Designing a minibinder for a Streptomyces NIPSNAP protein

The target is a NIPSNAP domain-containing protein from Streptomyces botrytidirepellens.

Target sequence: MLYLVYTFEATEYARRRLPEFWEWMRDRNEWFYAGLGMVQGTGWRIETSSSLLLIHHEVAFADDSGLAEYRAALAARGRDPAWEQRRLEQDRWYRIVRRGTHTSPPVPLDLPAAASRNGSRRDGRGRYLTGPRPRRALMNVDENPVDAARSQGEAAAG

Starting binder: SLKDLALKEISEAYLAVPDKVPDDPKEITKFEALYLFLYVSVWQAEKINADEIMSDLFEEFGTDFTPEEQELLDRARAILEKYEQ

A model of the two together, with the target as the first chain:
């Protein structure tokens, strides 16, 4: 499994309108990922250990081929001005403050990854919609920081 | 869906408490963090399980809450139990 992982900071507008923000996020999530069959799953988690409203979002792929298909699909959608205009609505609600590519999903700081395999939701409390967490140490190279600055389309992935 | 109804009612419970202005307008209050935890937990759950969601919440936040926070949690638990299948 390969993961695109984002950290979003909610805008002041969003922070003042939390129910509206998350209704928008649900509708956007359905729209954005519709028809993207290479996406294995998505996940969302609220940072509870920070005084700022930080949101973690991940997008899971089977392999590099799936990620490449995803990037190509978003590039193609981004050439449609109507799609791009809707994607840019996110700027009202959040900013991307971190992004990267991982071979394992982010894990909660307080929970061992092995505990999540026992089926106990208390012990394995990742709020992710993805499958099992592969080990991060093998092939996690953050080769995309330059690419992250290149396109709003990759930012919209989150 | 049962999730859509639960999320709507949880948001209504959050909105029923008067607006609080934090000392720093950029900081999230504990009340807001509790609401968001509940919302995202329900949204991402395969099925609503009230005991599981509340237990996860207490593990994350502890059990020491203000009266307003406790009211939100009491209403949220009732909502989760209502829509639990």
């Amino acid at each position: 499994m390969l993961y695109l992982v984002y950290t979003f900071e909610a805008t002041e507008y969003a922070r003042r309108r939390l129910p509206e923000f998350w209704e928008w996020m649900r509708d956007r999530n359905e729209w954005f990922y519709a028809g993207l069959g290479m996406v294995q799953g998505t996940g969302w988690r609220i940072e509870t250990s920070s005084s700022l409203l930080l949101i973690h979002h991940e997008v899971a792929f089977a392999d590099d081929s799936g990620l490449a298909e995803y990037r190509a699909a978003l590039a193609a959608r981004g050439r449609d001005p109507a799609w791009e205009q809707r994607r840019l609505e996110q700027d009202r609600w959040y900013r991307i403050v971190r992004r990267g590519t991982h071979t394992s999903p982010p894990v909660p700081l307080d929970l061992p990854a092995a505990a999540s395999r026992n089926g106990s939701r208390r012990d394995g409390r990742g709020r992710y919609l993805t499958g099992p967490r592969p080990r991060r140490a093998l092939m996690n190279v953050d080769e995309n920081p330059v690419d992250a600055a290149r396109s709003q389309g990759e930012a919209a992935a989150g | 869906s049962l999730k859509d109804l639960a999320l709507k009612e949880i948001s209504e419970a959050y909105l029923a408490v008067p607006d609080k202005v934090p000392d720093d307008p950029k900081e999230i209050t504990k009340f807001e963090a509790l609401y968001l935890f509940l919302y995202v937990s329900v949204w991402q759950a395969e099925k609503i399980n009230a005991d599981e969601i509340m237990s996860d919440l207490f593990e994350e936040f502890g059990t020491d809450f203000t009266p307003e926070e406790q009211e939100l949690l009491d209403r949220a638990r009732a909502i989760l139990e209502k829509y639990e299948q």

All structures here are predicted, and the effect of each swap is inferred from how a model scores the interface, not from measurement.

What happens when the starting binder, the first parent, receives L7V and Y39W? Predicted binding is weaker, so the parent stays. Binder L7 rests against target R26, which the shorter valine hardly reaches. Tryptophan at 39 still lies against target W22 and R26, but loses the tyrosine's hydrogen bond to target E23. Either swap could be responsible.

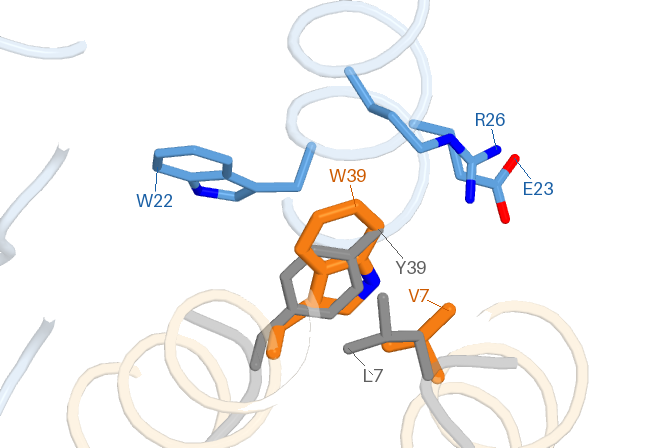
Y39W and L7V near target W22, E23 and R26, with old side chains gray, new ones orange and target residues blue. In every panel, a dashed line is a polar contact in that particular model; the discussion ignores those that don't recur across predictions.

How does Y39V fare on its own? The design is level with the parent by the score and is not adopted. The binder shifts, and valine keeps contact with target W22 while giving up R26 and the hydrogen bond to E23. That bond appears dispensable, so its loss is a poor explanation for the previous result.

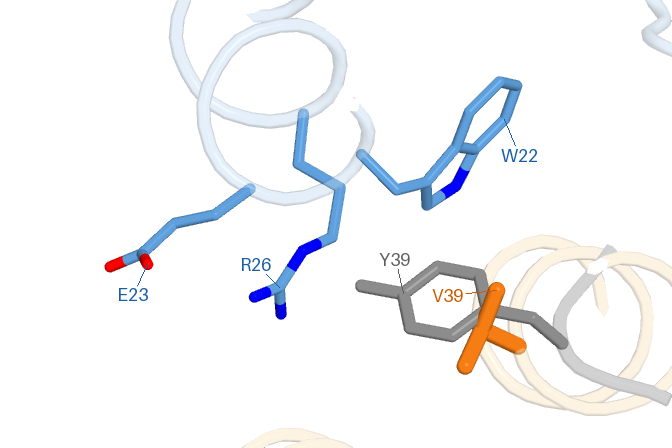
Y39V beside target W22, E23 and R26.

What do Y35E and Q44I do together? The pair is computed to be highly unfavorable and is dropped. The model cannot place this binder reliably, so only the parent's contacts offer clues. Binder Y35 covers target L18 and P19, a nonpolar patch ill suited to glutamate. Binder Q44 hydrogen-bonds to the backbone of target W44, which an isoleucine side chain cannot do. Both losses are plausible causes.

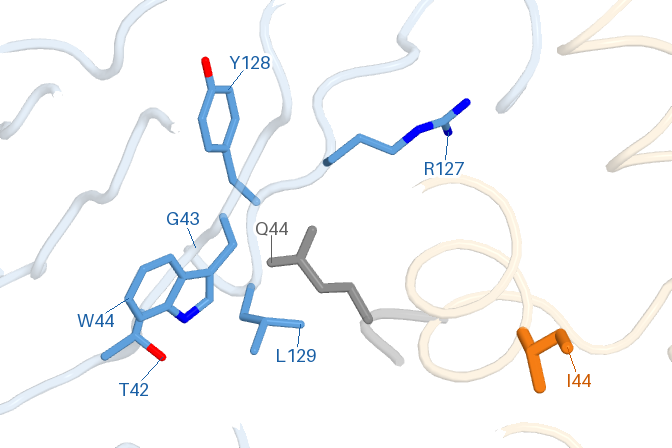
Q44I laid onto the parent's pose, near target T42, G43 and W44.

And if the swaps are Y35R and L36F? The modelled interaction gets much weaker, and the parent remains. Again there is no trustworthy bound structure. Arginine would bring a charge to target L18 and P19, while phenylalanine might crowd the space that binder L36 fills among target L18, W22, I46 and L53. The two effects cannot be separated.

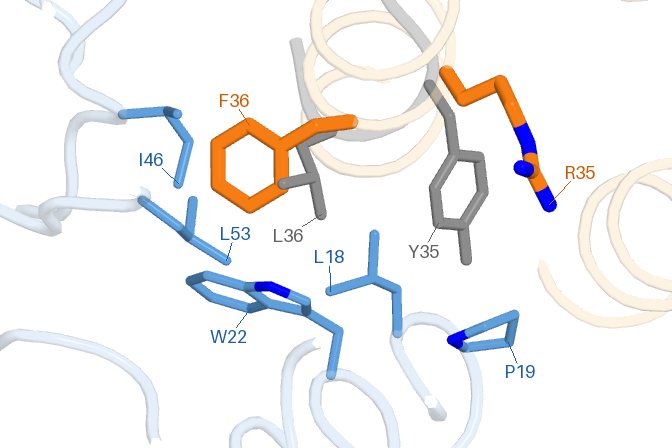
L36F and Y35R laid onto the parent's pose, near target L18, P19, W22, I46 and L53.

What comes of F37R with E52D? Predicted binding is about the same, and neither swap is kept. Neither original residue touches the target consistently, nor does the new aspartate. With the binder slightly repositioned, R37 meets target T48 but also approaches target R121 and R127, so repulsion between positive charges may offset the added contact.

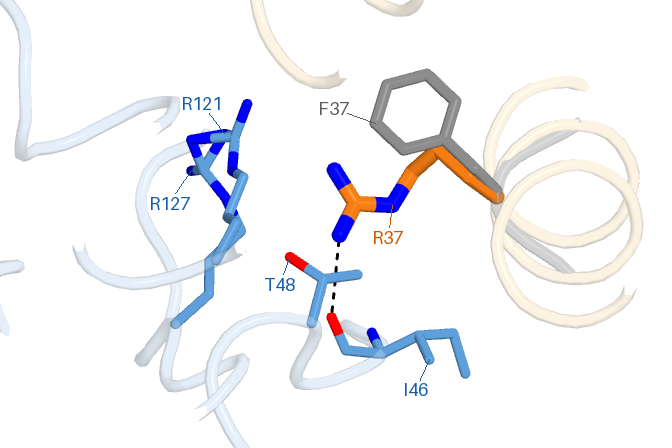
F37R near target I46, T48, R121 and R127, with the old binder laid onto the new pose.

What is the effect of W43E? It is expected to reduce affinity sharply and is discarded. Binder W43, on the second helix, spreads its rings across target W22, R26, N29 and W44. Glutamate retains only the contact with R26. Even beside an arginine, a negative charge seems to be no substitute for that broad aromatic surface.

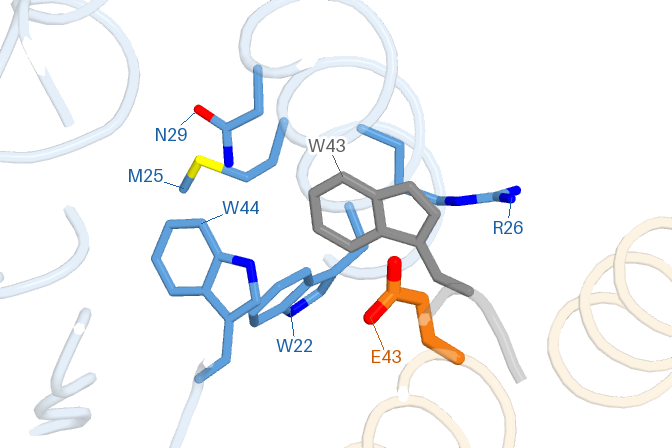
W43E amid target W22, M25, R26, N29 and W44.

How do V40R and D56N compare with the parent? This design is far inferior by the score, so the parent holds. Binder V40 sits among target W22, W44 and I46. Arginine keeps the two tryptophans but loses I46 as the binder moves, while N56 merely grazes target R127. A long, charged side chain in a hydrophobic site is the likelier cause, though this pair alone cannot prove it.

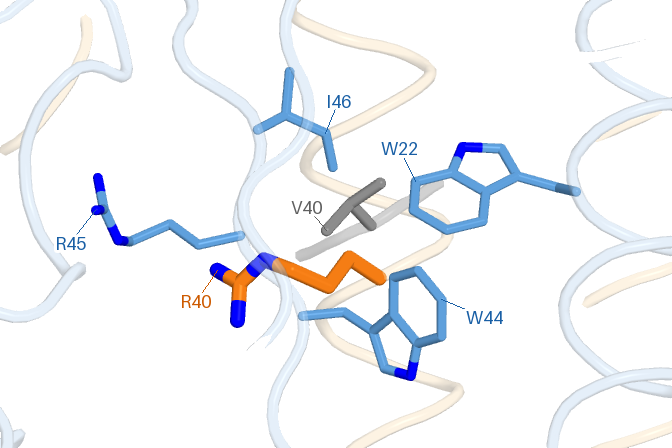
V40R near target W22, W44, R45 and I46.

What does L36S do? The modelled interaction gets stronger, and this design becomes the parent. Serine gives up leucine's contacts with target L18 and L53, stays against W22 and I46, and adds a hydrogen bond to W22. Nearby, binder W43 gains target M25, and binder Y39 trades its packing on target R26 for E23. A tryptophan's ring NH can donate a hydrogen bond, so a small hydroxyl may suit this spot while letting its neighbors settle.

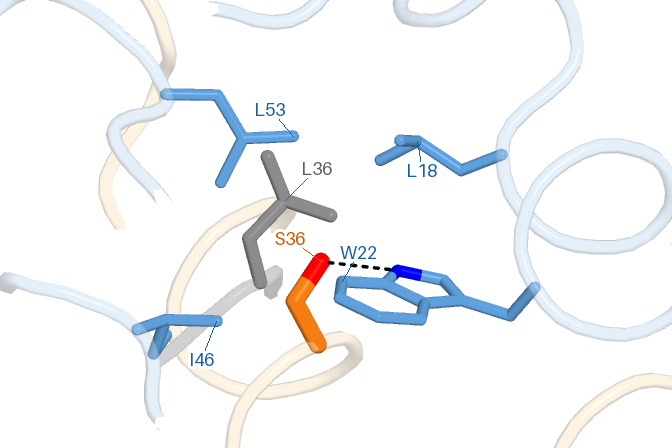
L36S among target L18, W22, I46 and L53.

With S36 in place, what follows from P25L and E46Q? No real change in affinity is predicted, and the swaps are left behind. Binder P25 makes a backbone hydrogen bond to target R15, whereas leucine lies against target E12, R15 and R16. The loop residue Q46 only brushes target R125. As the binder shifts, its D23 gains a backbone hydrogen bond to target R16 and its Y39 loses target E23, so gains and losses may cancel.

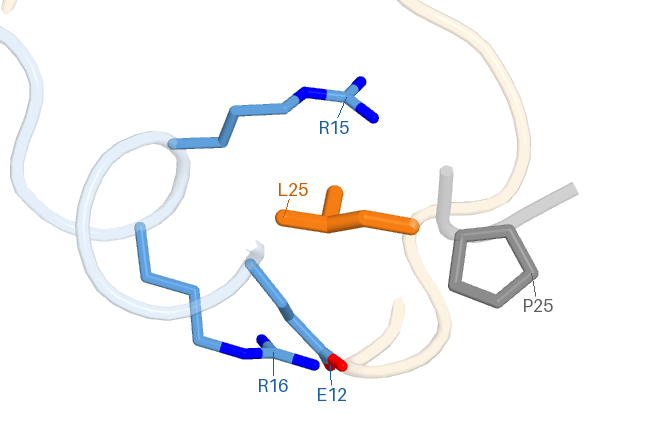
P25L near target E12, R15 and R16, with the old binder laid onto the new pose.

What about D56N by itself? It is computed to be neutral and is not retained. Asparagine scarcely touches target N118, and a shift moves binder I28's packing from target S51 to R15. Although the parent now differs, this result points toward V40R as the cause of the earlier pair's large drop.

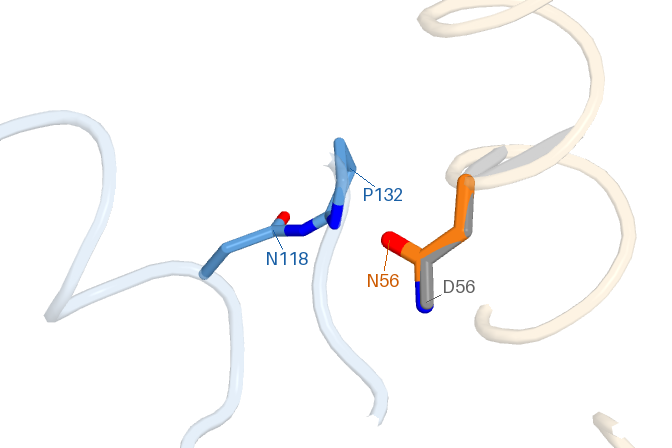
D56N near target N118 and P132, with the old binder laid onto the new pose.

How does the parent respond to A45I? Predicted binding is far weaker, and the swap is rejected. The binder adopts a different pose, yet neither residue at this loop position makes steady contact with the target, so direct contacts do not explain the drop. A bulky, branched side chain might disturb the turn after the second helix.

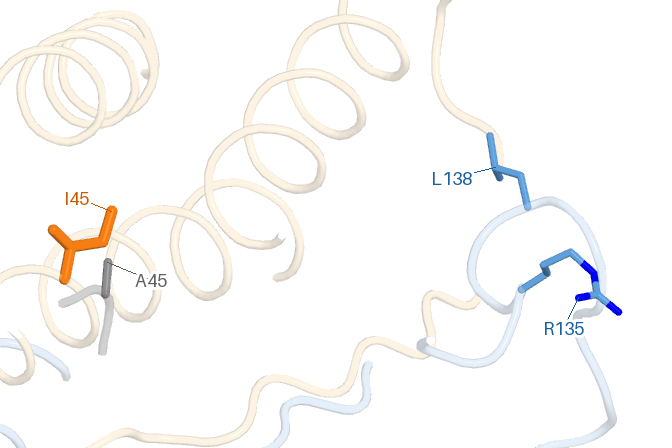
A45I with target R135 and L138.

What results from P25E and E59L? The modelled interaction holds about steady, and the parent is unchanged. Glutamate at 25 preserves the backbone hydrogen bond to target R15, and binder K26 adds another as the pose shifts. On the third helix, position 59 goes from skimming target S120 to skimming A114. Neither new side chain seems to find much to grip.

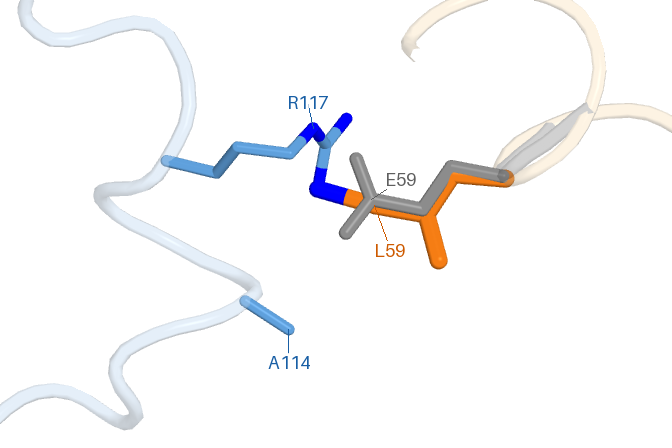
E59L near target A114 and R117, with the old binder laid onto the new pose.

What happens with T29V and E59W? The pair is expected to enhance affinity, and both swaps pass into the new parent. Binder T29 has no consistent target contact, but valine, with a methyl in place of the hydroxyl, nestles against target S51, L52 and L53. W59 reaches target A113. The binder shifts, bringing its K26 onto target S51 and losing backbone hydrogen bonds from its P25 and E27 to target R15 and from its I28 to S51. Added nonpolar packing probably outweighs those losses, but neither swap can be credited alone.

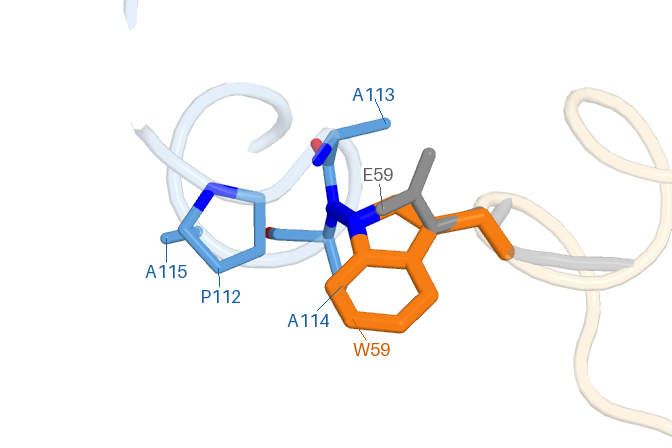
E59W near target P112, A113, A114 and A115, with the old binder laid onto the new pose.

Where do A33E and E60Y leave this parent? The design is comparable by the score and is set aside. E33 reaches beyond alanine to lie against target I46 and T48 and hydrogen-bond to the backbone of S49 and S50. Position 60 exchanges a backbone hydrogen bond with target T48 for one with R122, and its ring meets L129 and T130. In the shifted pose, binder F37 gains target T130 while binder K26 loses S51. New contacts need not add up to stronger predicted binding.

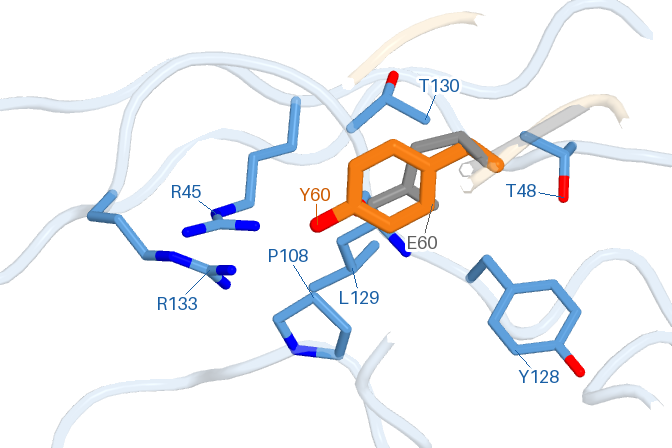
E60Y near target T48, L129 and T130, with the old binder laid onto the new pose.

What is the outcome of Y35V with V40Y? The combination is computed to be unfavorable, so the parent stands. Valine at 35 loses target P19 and hardly reaches L18. Tyrosine at 40 hydrogen-bonds to the backbone of target W44 but leaves W22 and I46, and the binder shifts so that its Q44 loses both its hydrogen bond and its packing with W44. One side chain may be too small and the other too large.

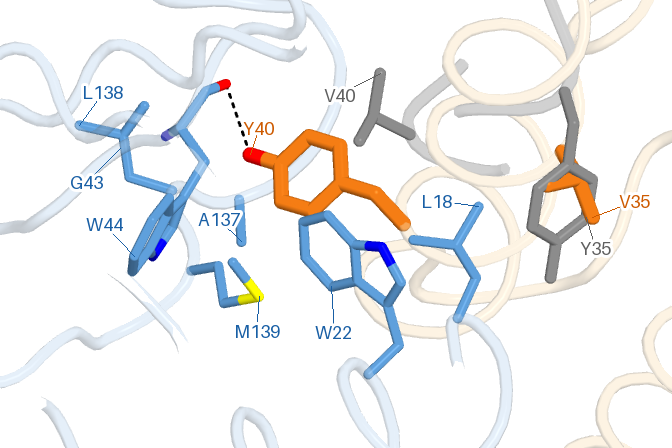
V40Y and Y35V near target L18, W22, G43 and W44.

The best design overall carries T29V, L36S and E59W. It is far superior to the start by the score, and its interface is predicted with confidence.

Final binder: SLKDLALKEISEAYLAVPDKVPDDPKEIVKFEALYSFLYVSVWQAEKINADEIMSDLFWEFGTDFTPEEQELLDRARAILEKYEQ

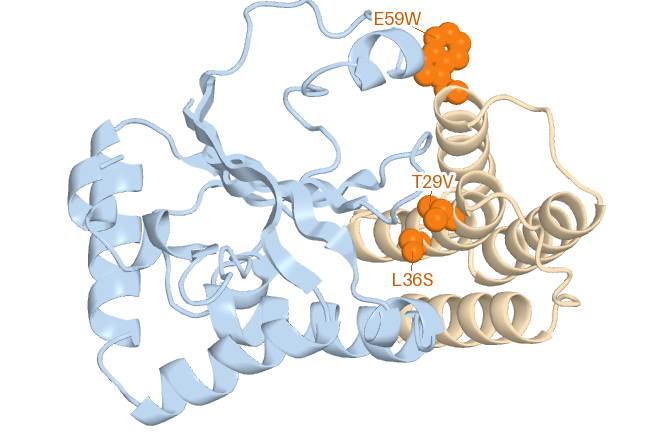
The final complex, with the target pale blue, the binder pale orange and the changed side chains as orange spheres.

The predictions favor a binder whose second helix lies across target L18, P19, W22, W44 and I46. They favor a broad aromatic residue at binder position 43 and a small hydrogen-bonding one at 36, next to target W22, the two preferences shown by single swaps. Paired swaps suggest keeping a compact hydrophobic residue at 40, tyrosine at 35 and glutamine at 44 to reach the backbone of target W44. At the edges, valine at 29 and tryptophan at 59 are favored together.

The best model also retains salt bridges from binder D4 to target R26 and from binder E32 to target R15, though neither residue was varied. Position 39 tolerates valine, and the swaps at 25, 33, 37, 46, 52, 56 and 60 make little net difference apart from the pair containing V40R. The predictions argue against charged side chains at 43 and probably 35 and 40, against extra bulk at 40, and against isoleucine in place of the binder's small loop residue A45.